Designing a small helical binder for an HxlR-type protein

The chemical problem at this site is to cover a greasy stretch of helices, rich in leucine and tryptophan, beside a loop bearing positively charged arginines. The target is a bacterial HTH hxlR-type domain-containing protein, and the binder is an 81-residue miniprotein with three helices. All structures and binding effects here are computed, not measured, and may be mistaken.

Target sequence: MASFDLLGRRWTLRIVCELSKEPLGFSELRRRASNMSKSVLSLRLHELVEAKVVHRDEASSAYSLTPLGKSLYLALEPLFTWSNEWAAALGADPDDSHHSEPA

Starting binder: MSEKERELELIYEGLELLAEFYLKMQEAGNKEAINKFHNLVKEFLKNGASIKAFKKFMERFMEEVGLPFFEEELKEELKKN

This is the structural model for those sequences.
């Protein structure tokens, strides 16, 4: 939950991750990305389309990854998985023997 | 900002940098650089993927892949004169 605030300017990678699962319309993508600001999502999607990472289908208005976007996702996916597991383990205290420590 | 949040920030900054280099390497068609990148990722994950190991991985990436790629692109620019 708190980790997404740290990713404020990094929503680009989150968008790529969500679109790797299936094409999504703007509203669905926003919901899956923790209801980020409409203006932020709109800007990031525009940037990704300009970079040819994302394609917007005019007929359906759905967003999807291009071949380049899929390649980017696959290259980084093991690191995404690791980073998510590491973030989830933030509650794992490296020093968890507190009851035996002097104050 | 907590120390855990700082470490997450470092991780995500690193991932964004890797994404940028990956896109540039793909645009250049540099399959050698891309293959080296994949091998470094595999090695990182195999060797106890800690935050310390991630920082070392990023150093190795820049040294073995990123900088050589950038230098090669710069050489191409200079030859155009």
């Amino acid at each position: 939950m708190a980790s997404f605030d740290l990713l404020g300017r990094r929503w680009t990678l989150r968008i790529v991750c969500e679109l790797s699962k299936e094409p999504l319309g703007f509203s669905e993508l926003r919901r899956r990305a923790s209801n980020m600001s409409k203006s932020v999502l709109s800007l990031r999607l525009h940037e990704l389309v300009e970079a040819k990472v994302v394609h917007r289908d005019e007929a359906s208005s759905a967003y999807s990854l291009t071949p380049l976007g899929k390649s980017l996702y696959l290259a980084l996916e093991p690191l995404f998985t690791w980073s998510n597991e590491w973030a989830a383990a933030l509650g794992a205290d490296p020093d968890d023997s507190h009851h035996s420590e002097p104050a | 900002m907590s120390e855990k949040e700082r470490e997450l920030e470092l991780i995500y900054e690193g991932l964004e940098l890797l994404a940028e280099f990956y896109l540039k390497m793909q645009e250049a068609g540099n399959k050698e650089a891309i293959n080296k990148f994949h091998n470094l990722v595999k090695e990182f994950l195999k060797n106890g993927a800690s935050i310390k190991a991630f920082k070392k991985f990023m150093e190795r990436f820049m040294e073995e892949v990123g900088l050589p790629f950038f230098e090669e692109e710069l050489k191409e620019e200079l030859k155009k004169n």

Every swap is in the binder, and the residues it touches are the target's. Each variant is built on and compared with the best design so far, initially the starting binder. Swaps made together share the outcome.

What do Ile11Met, Ala19Val and Val41Tyr do together? Ile11 rests on the target's Trp82 and Trp86, Ala19 grazes Leu72 and Leu76, and Val41 meets Leu79.

Result: The variant scores far below the start and has no reliable docked position. Larger side chains may crowd the interface.

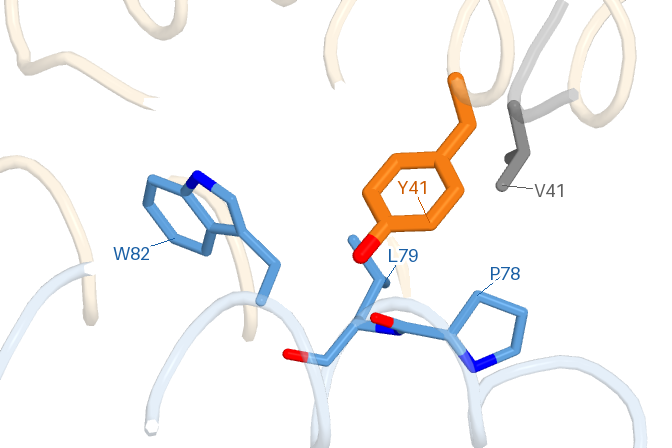
Val41Tyr near the target's Pro78, Leu79 and Trp82, with the old side chain gray, the new one orange and target residues blue. Each close-up shows one of several predicted models, with close polar atoms joined by dashes; the text follows the consensus of the predictions, so the two can differ.

How do Glu5Ile and Leu18Asp fare? Glu5 touches the target's Leu6, and Leu18 touches Leu76.

Result: The pair is predicted to be very damaging, and the model cannot place the binder with confidence. Burying aspartate's charge beside leucine is a plausible cost.

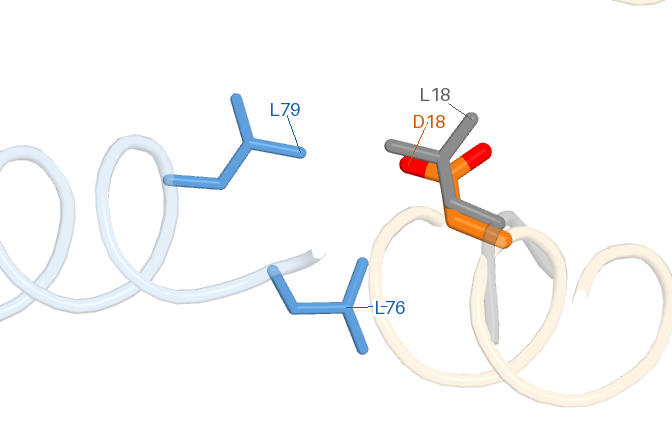
Leu18Asp near the target's Leu76 and Leu79.

What about Lys4Arg, Glu7Asp and Ala49Lys? Lys4 touches the target's Leu90 and hydrogen-bonds to its backbone, Glu7 meets Trp86, and Ala49 lies against Trp82, bonding to it through the binder's backbone.

Result: These swaps are predicted to be advantageous and are carried forward. All three positions keep their partners, though the hydrogen bond to Leu90 goes. The binder's Glu16 now reaches Arg9 and Leu13, so the benefit may be indirect.

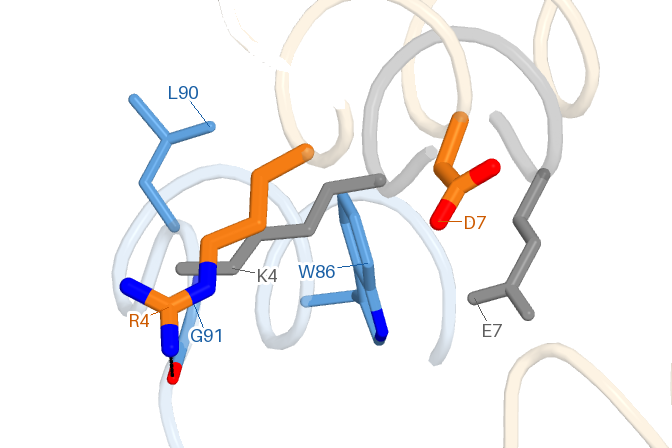
Lys4Arg and Glu7Asp near the target's Trp86 and Leu90.

What follows from Leu8Ile and Leu45Ala? Leu8 contacts the target's Trp86 and Ala87, while Leu45 sits on Pro78.

Result: The variant is superior by the score, so both swaps stay. Ile8 meets Leu6 and Trp86, and Ala45 retains Pro78. The binder's Lys49 loses its hold on Trp82, but its Ala19, Phe37 and Val41 gain Leu72, Leu76 and Pro78, respectively. A smaller residue 45 may let the helices settle closer.

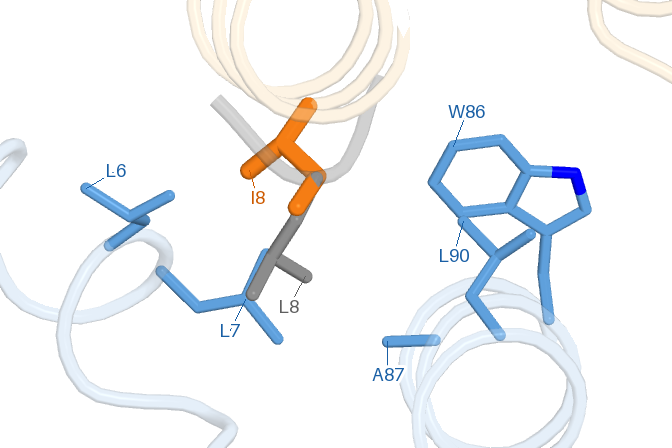
Leu8Ile near the target's Leu6, Trp86 and Ala87.

How does the design respond to Leu17Glu, Leu23Ile and Gln26Tyr? Leu17 has no lasting partner, Leu23 touches the target's Val53, Leu68 and Leu72, and Gln26 touches Leu68.

Result: It is more likely to bind, by the model, and all three swaps join the best design so far. Ile23 keeps the same partners, and Glu17 stays off the target. Tyr26 spans Leu68 and Ser71, so its broad ring probably adds coverage.

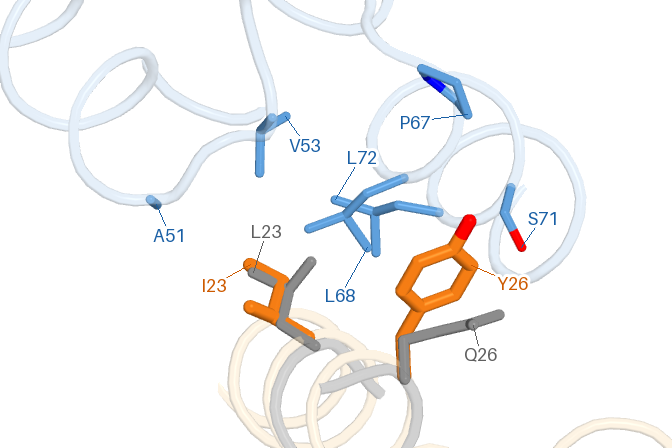
Leu23Ile and Gln26Tyr near the target's Val53, Leu68, Ser71 and Leu72.

What happens with Ile8Val and Phe57Ala? Ile8 lies against the target's Trp86, and Phe57 against Leu79.

Result: The score falls far below that of the best design so far. Val8 keeps Trp86, but Ala57 leaves the target and the binder's Leu15 loses Phe80. Removing the ring likely opens a hydrophobic gap.

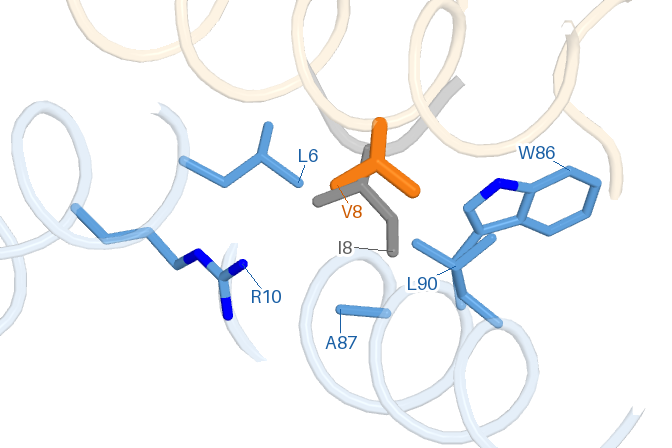
Ile8Val near the target's Leu6 and Trp86, with the old binder laid onto the new pose.

Where do Ile8Arg, Tyr12His and Ala45Glu lead? Ile8 meets the target's Trp86 and Ala45 meets Pro78. Tyr12 touches Arg10 and Leu13 and hydrogen-bonds to the backbone of Arg10 and Trp11.

Result: This variant is inferior by the score. Arg8 and Glu45 keep their partners, but His12 only brushes Arg10, and the binder's Glu9 loses its salt bridge there. Histidine may be too short to replace tyrosine.

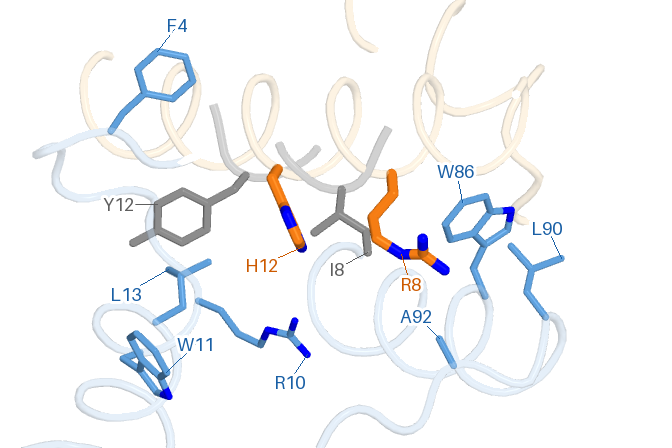
Tyr12His and Ile8Arg near the target's Arg10, Trp11, Leu13 and Trp86.

What is the effect of Glu9Ala, Tyr12Asn and Tyr26Met? Glu9 forms salt bridges with the target's Arg9 and Arg10, Tyr12 bonds to the nearby backbone, and Tyr26 covers Leu68 and Ser71.

Result: The model rates binding as much less likely. Ala9 cannot form salt bridges, Asn12 turns to Leu6, and Met26 keeps only Leu68. Weaker anchoring at both ends of the interface could be the reason.

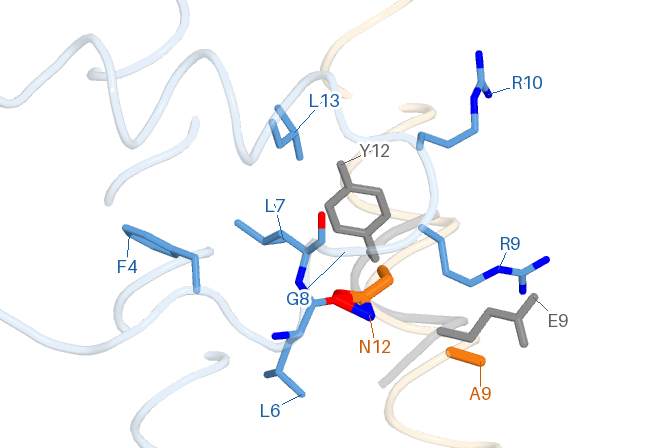
Tyr12Asn and Glu9Ala near the target's Leu6, Arg9 and Arg10.

How do Leu15Ala and Ala19Glu compare? Leu15 nestles against the target's Leu79 and Phe80, and Ala19 against Leu72.

Result: They are predicted to be severely damaging. Ala15 only skims Leu13 and Leu79, while Glu19 puts a charge against Leu72. Both probably suit this oily surface poorly.

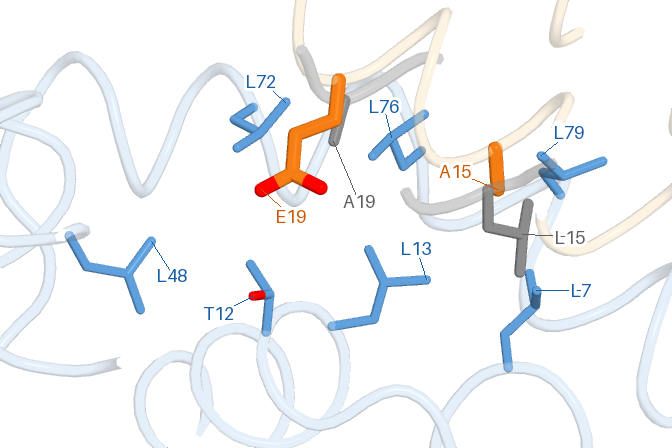
Ala19Glu and Leu15Ala near the target's Leu13, Leu72 and Leu79.

What comes of Arg4Thr, Ala19Gly and Phe44Met? Arg4 touches the target's Leu90, Ala19 touches Leu72, and Phe44 covers Leu79 and Trp82.

Result: The variant is far inferior by the score. Thr4 and Met44 keep their partners, but Gly19 hardly reaches Leu72, and the binder's Leu15 and Ile23 lose Phe80 and Leu72, respectively. Glycine may loosen both the helix and its fit.

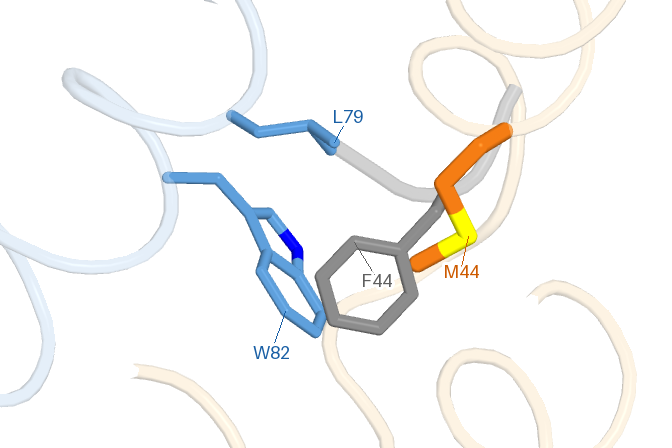
Phe44Met near the target's Leu79 and Trp82.

What do Ala19Met and Ile51Tyr bring? Ala19 sits on the target's Leu72, and Ile51 grazes Trp86.

Result: Binding is much less likely, by the model. Tyr51 remains marginal, while Met19 adds Thr12 and the binder's Ile23 loses Leu72. Position 19 may have little spare room, which would also fit the valine and glutamate variants.

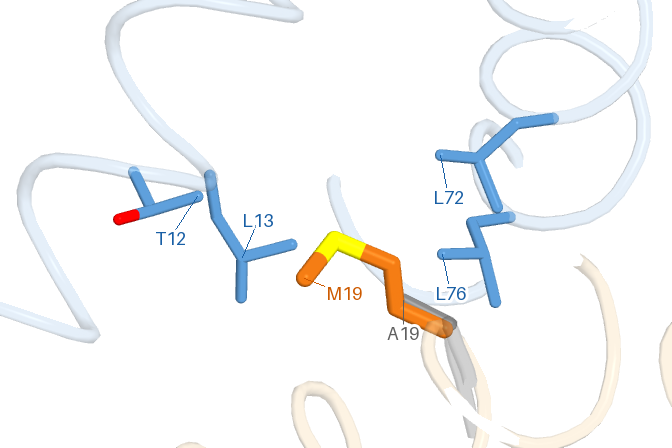
Ala19Met near the target's Thr12 and Leu72.

How do Tyr22Leu, Glu27His and Phe57Leu perform? Tyr22 hydrogen-bonds to the target's Ser71 and lies across Ser71, Leu72 and Ala75. Glu27 brushes Ala51, and Phe57 meets Leu79.

Result: They score far below the best design so far. The binder shifts, with Leu57 still on Leu79 and His27 bonding to the backbone of Ala51. Leu22 touches Leu72 and Leu76 but loses Ser71, a bond that may help position the helix.

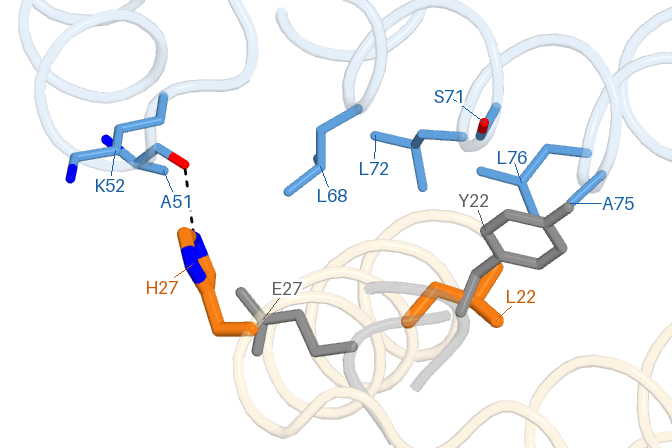
Tyr22Leu and Glu27His near the target's Ala51, Ser71, Leu72 and Leu76.

What about Arg4Gly with Ile11Phe? Arg4 rests on the target's Leu90, and Ile11 on Trp82 and Trp86.

Result: The combination is predicted to be damaging. Gly4 nearly leaves Leu90, and Phe11 adds Leu79 and Ser83. The binder's Phe54 loses Trp82 and its Glu9 loses the bridge to Arg10, so the ring may displace other contacts.

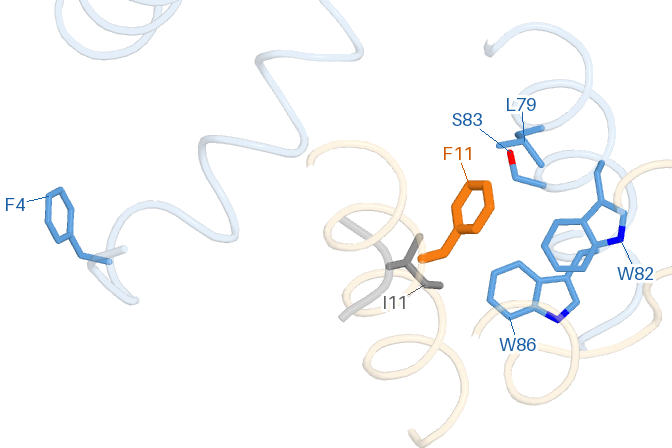
Ile11Phe near the target's Leu79, Trp82, Ser83 and Trp86.

What changes with Arg4Leu and Ile8Leu? Arg4 contacts the target's Leu90, and Ile8 contacts Trp86.

Result: The variant scores below the best design so far. Both leucines lie on Trp86, while the binder's Glu9 loses its bridge to Arg10 and its Glu16 loses Leu13. The first helix may sit slightly differently.

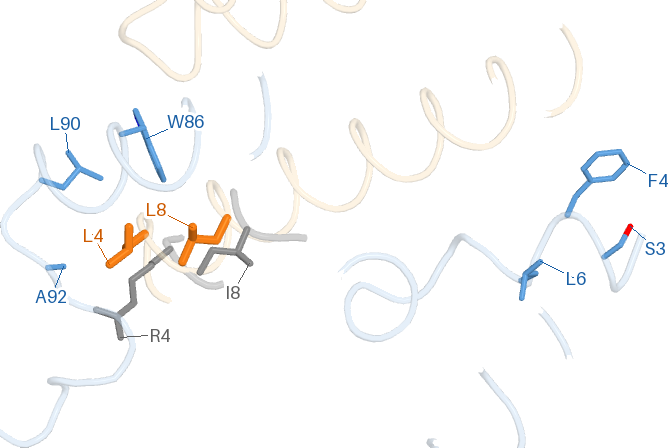
Ile8Leu and Arg4Leu near the target's Trp86 and Leu90.

How does the model treat Tyr12His, Tyr22Leu and Phe57Trp? Tyr12 bonds to the backbone of the target's Arg10 and Trp11, Tyr22 bonds to Ser71, and Phe57 touches Leu79.

Result: The predicted damage is large. The binder moves, His12 has no stable partner, and Leu22 keeps only Leu72, though Trp57 still meets Leu79. Losing both tyrosine anchors is a likely cause.

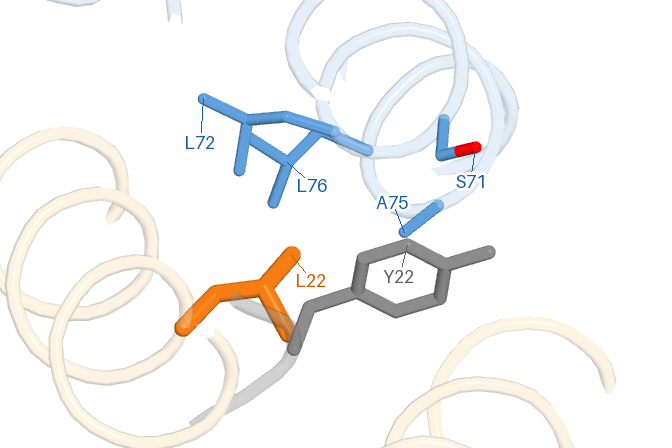
Tyr22Leu near the target's Ser71, Leu72 and Ala75.

What do Tyr22Gly and Tyr26Asn do? Between them, these tyrosines cover the target's Leu68, Ser71, Leu72 and Ala75.

Result: The variant is far less likely to bind, by the model, and no dependable complex emerges. Removing both rings presumably leaves this patch uncovered.

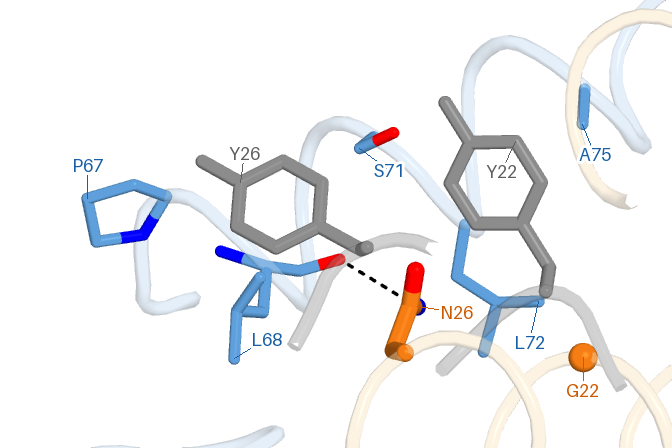
Tyr22Gly and Tyr26Asn near the target's Leu68, Ser71, Leu72 and Ala75.

How do Leu18Phe and Lys49Arg fare? Leu18 now only skims the target's Leu76 and Leu79, and Lys49 skims Trp82 and Trp86.

Result: The pair is markedly inferior by the score. Phe18 gains a firmer contact with Leu79, and Arg49 stays peripheral. These contacts do not explain the drop.

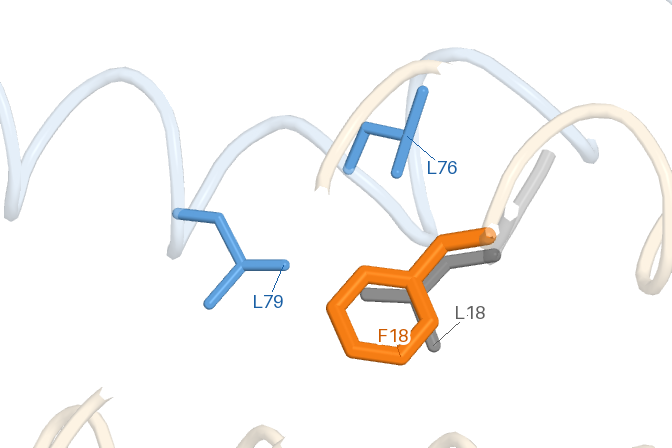
Leu18Phe near the target's Leu76 and Leu79.

What follows from Asp7Phe, Ile8Glu and Glu9Asp? Asp7 and Ile8 touch the target's Trp86, while Glu9 pairs with Arg9 and Arg10.

Result: Together they are predicted to be highly damaging. Phe7 and Glu8 stay on Trp86, but Asp9 loses the salt bridges, and the backbone of the binder's Gly48 loses its bond to Trp82. Aspartate has the same charge as glutamate but may lack the reach.

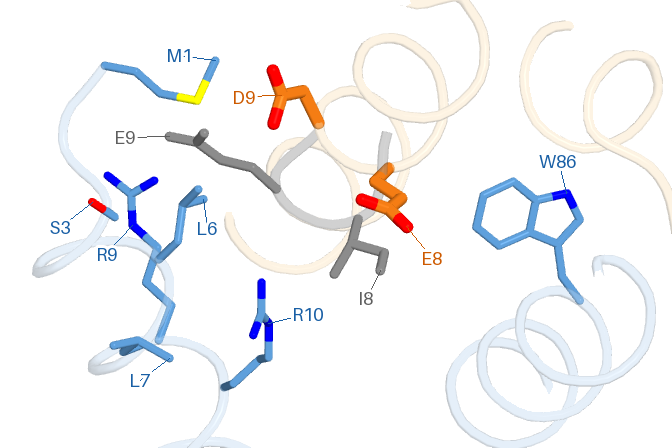
Ile8Glu and Glu9Asp near the target's Arg9, Arg10 and Trp86.

What happens with Tyr22Phe, His38Phe and Phe54Gln? Tyr22 bonds to the target's Ser71, His38 touches Ala75, and Phe54 meets Trp82.

Result: The variant scores far below the best design so far, and its placement is uncertain. Phe22 lacks the bonding hydroxyl, and Gln54 replaces a ring that may also support the binder's core. Either could matter.

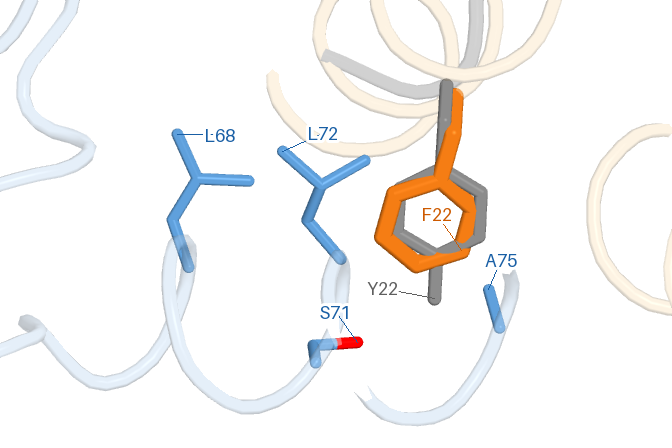
Tyr22Phe near the target's Ser71, Leu72 and Ala75, with the variant laid onto the earlier design's pose.

The best design overall carries Lys4Arg, Glu7Asp, Leu8Ile, Leu17Glu, Leu23Ile, Gln26Tyr, Leu45Ala and Ala49Lys. It scores far above the start, and its interface is predicted with confidence.

Final binder: MSERERDIELIYEGLEELAEFYIKMYEAGNKEAINKFHNLVKEFAKNGKSIKAFKKFMERFMEEVGLPFFEEELKEELKKN

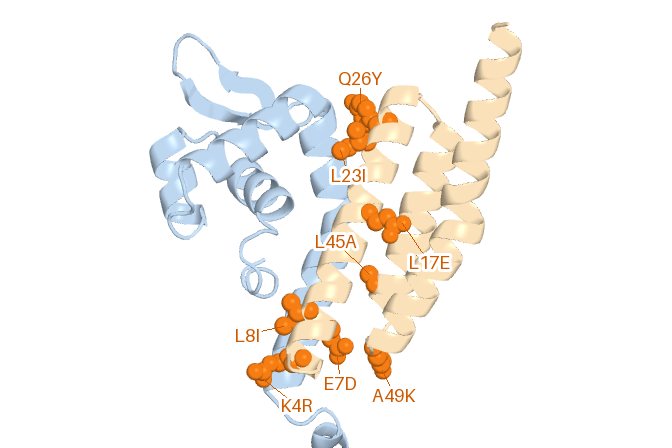
The whole final complex, with the target pale blue, the binder pale orange and side chains that differ from the start as orange spheres.

For this target, the predictions favor a close-fitting hydrophobic face with polar anchors, though no swap was tested alone. The binder's Ile8, Ile11, Leu15, Phe44, Phe54 and Phe57 cover the patch formed by the target's Leu79, Phe80, Trp82 and Trp86. Its Ile23 and Tyr26 cover the area around Leu68, while alanines at binder positions 19 and 45 fit against Leu72 and Pro78. The anchors are Glu9 for the target's arginines, Tyr12 for the backbone of Arg10 and Trp11, and Tyr22 for Ser71.

The predictions argue against shortening those anchors, removing the tyrosine hydroxyls, stripping large hydrophobic side chains, or placing charge at binder positions 8, 18 and 19. They also caution against extra bulk at 11, 18 and 19, where added contacts come with lower scores.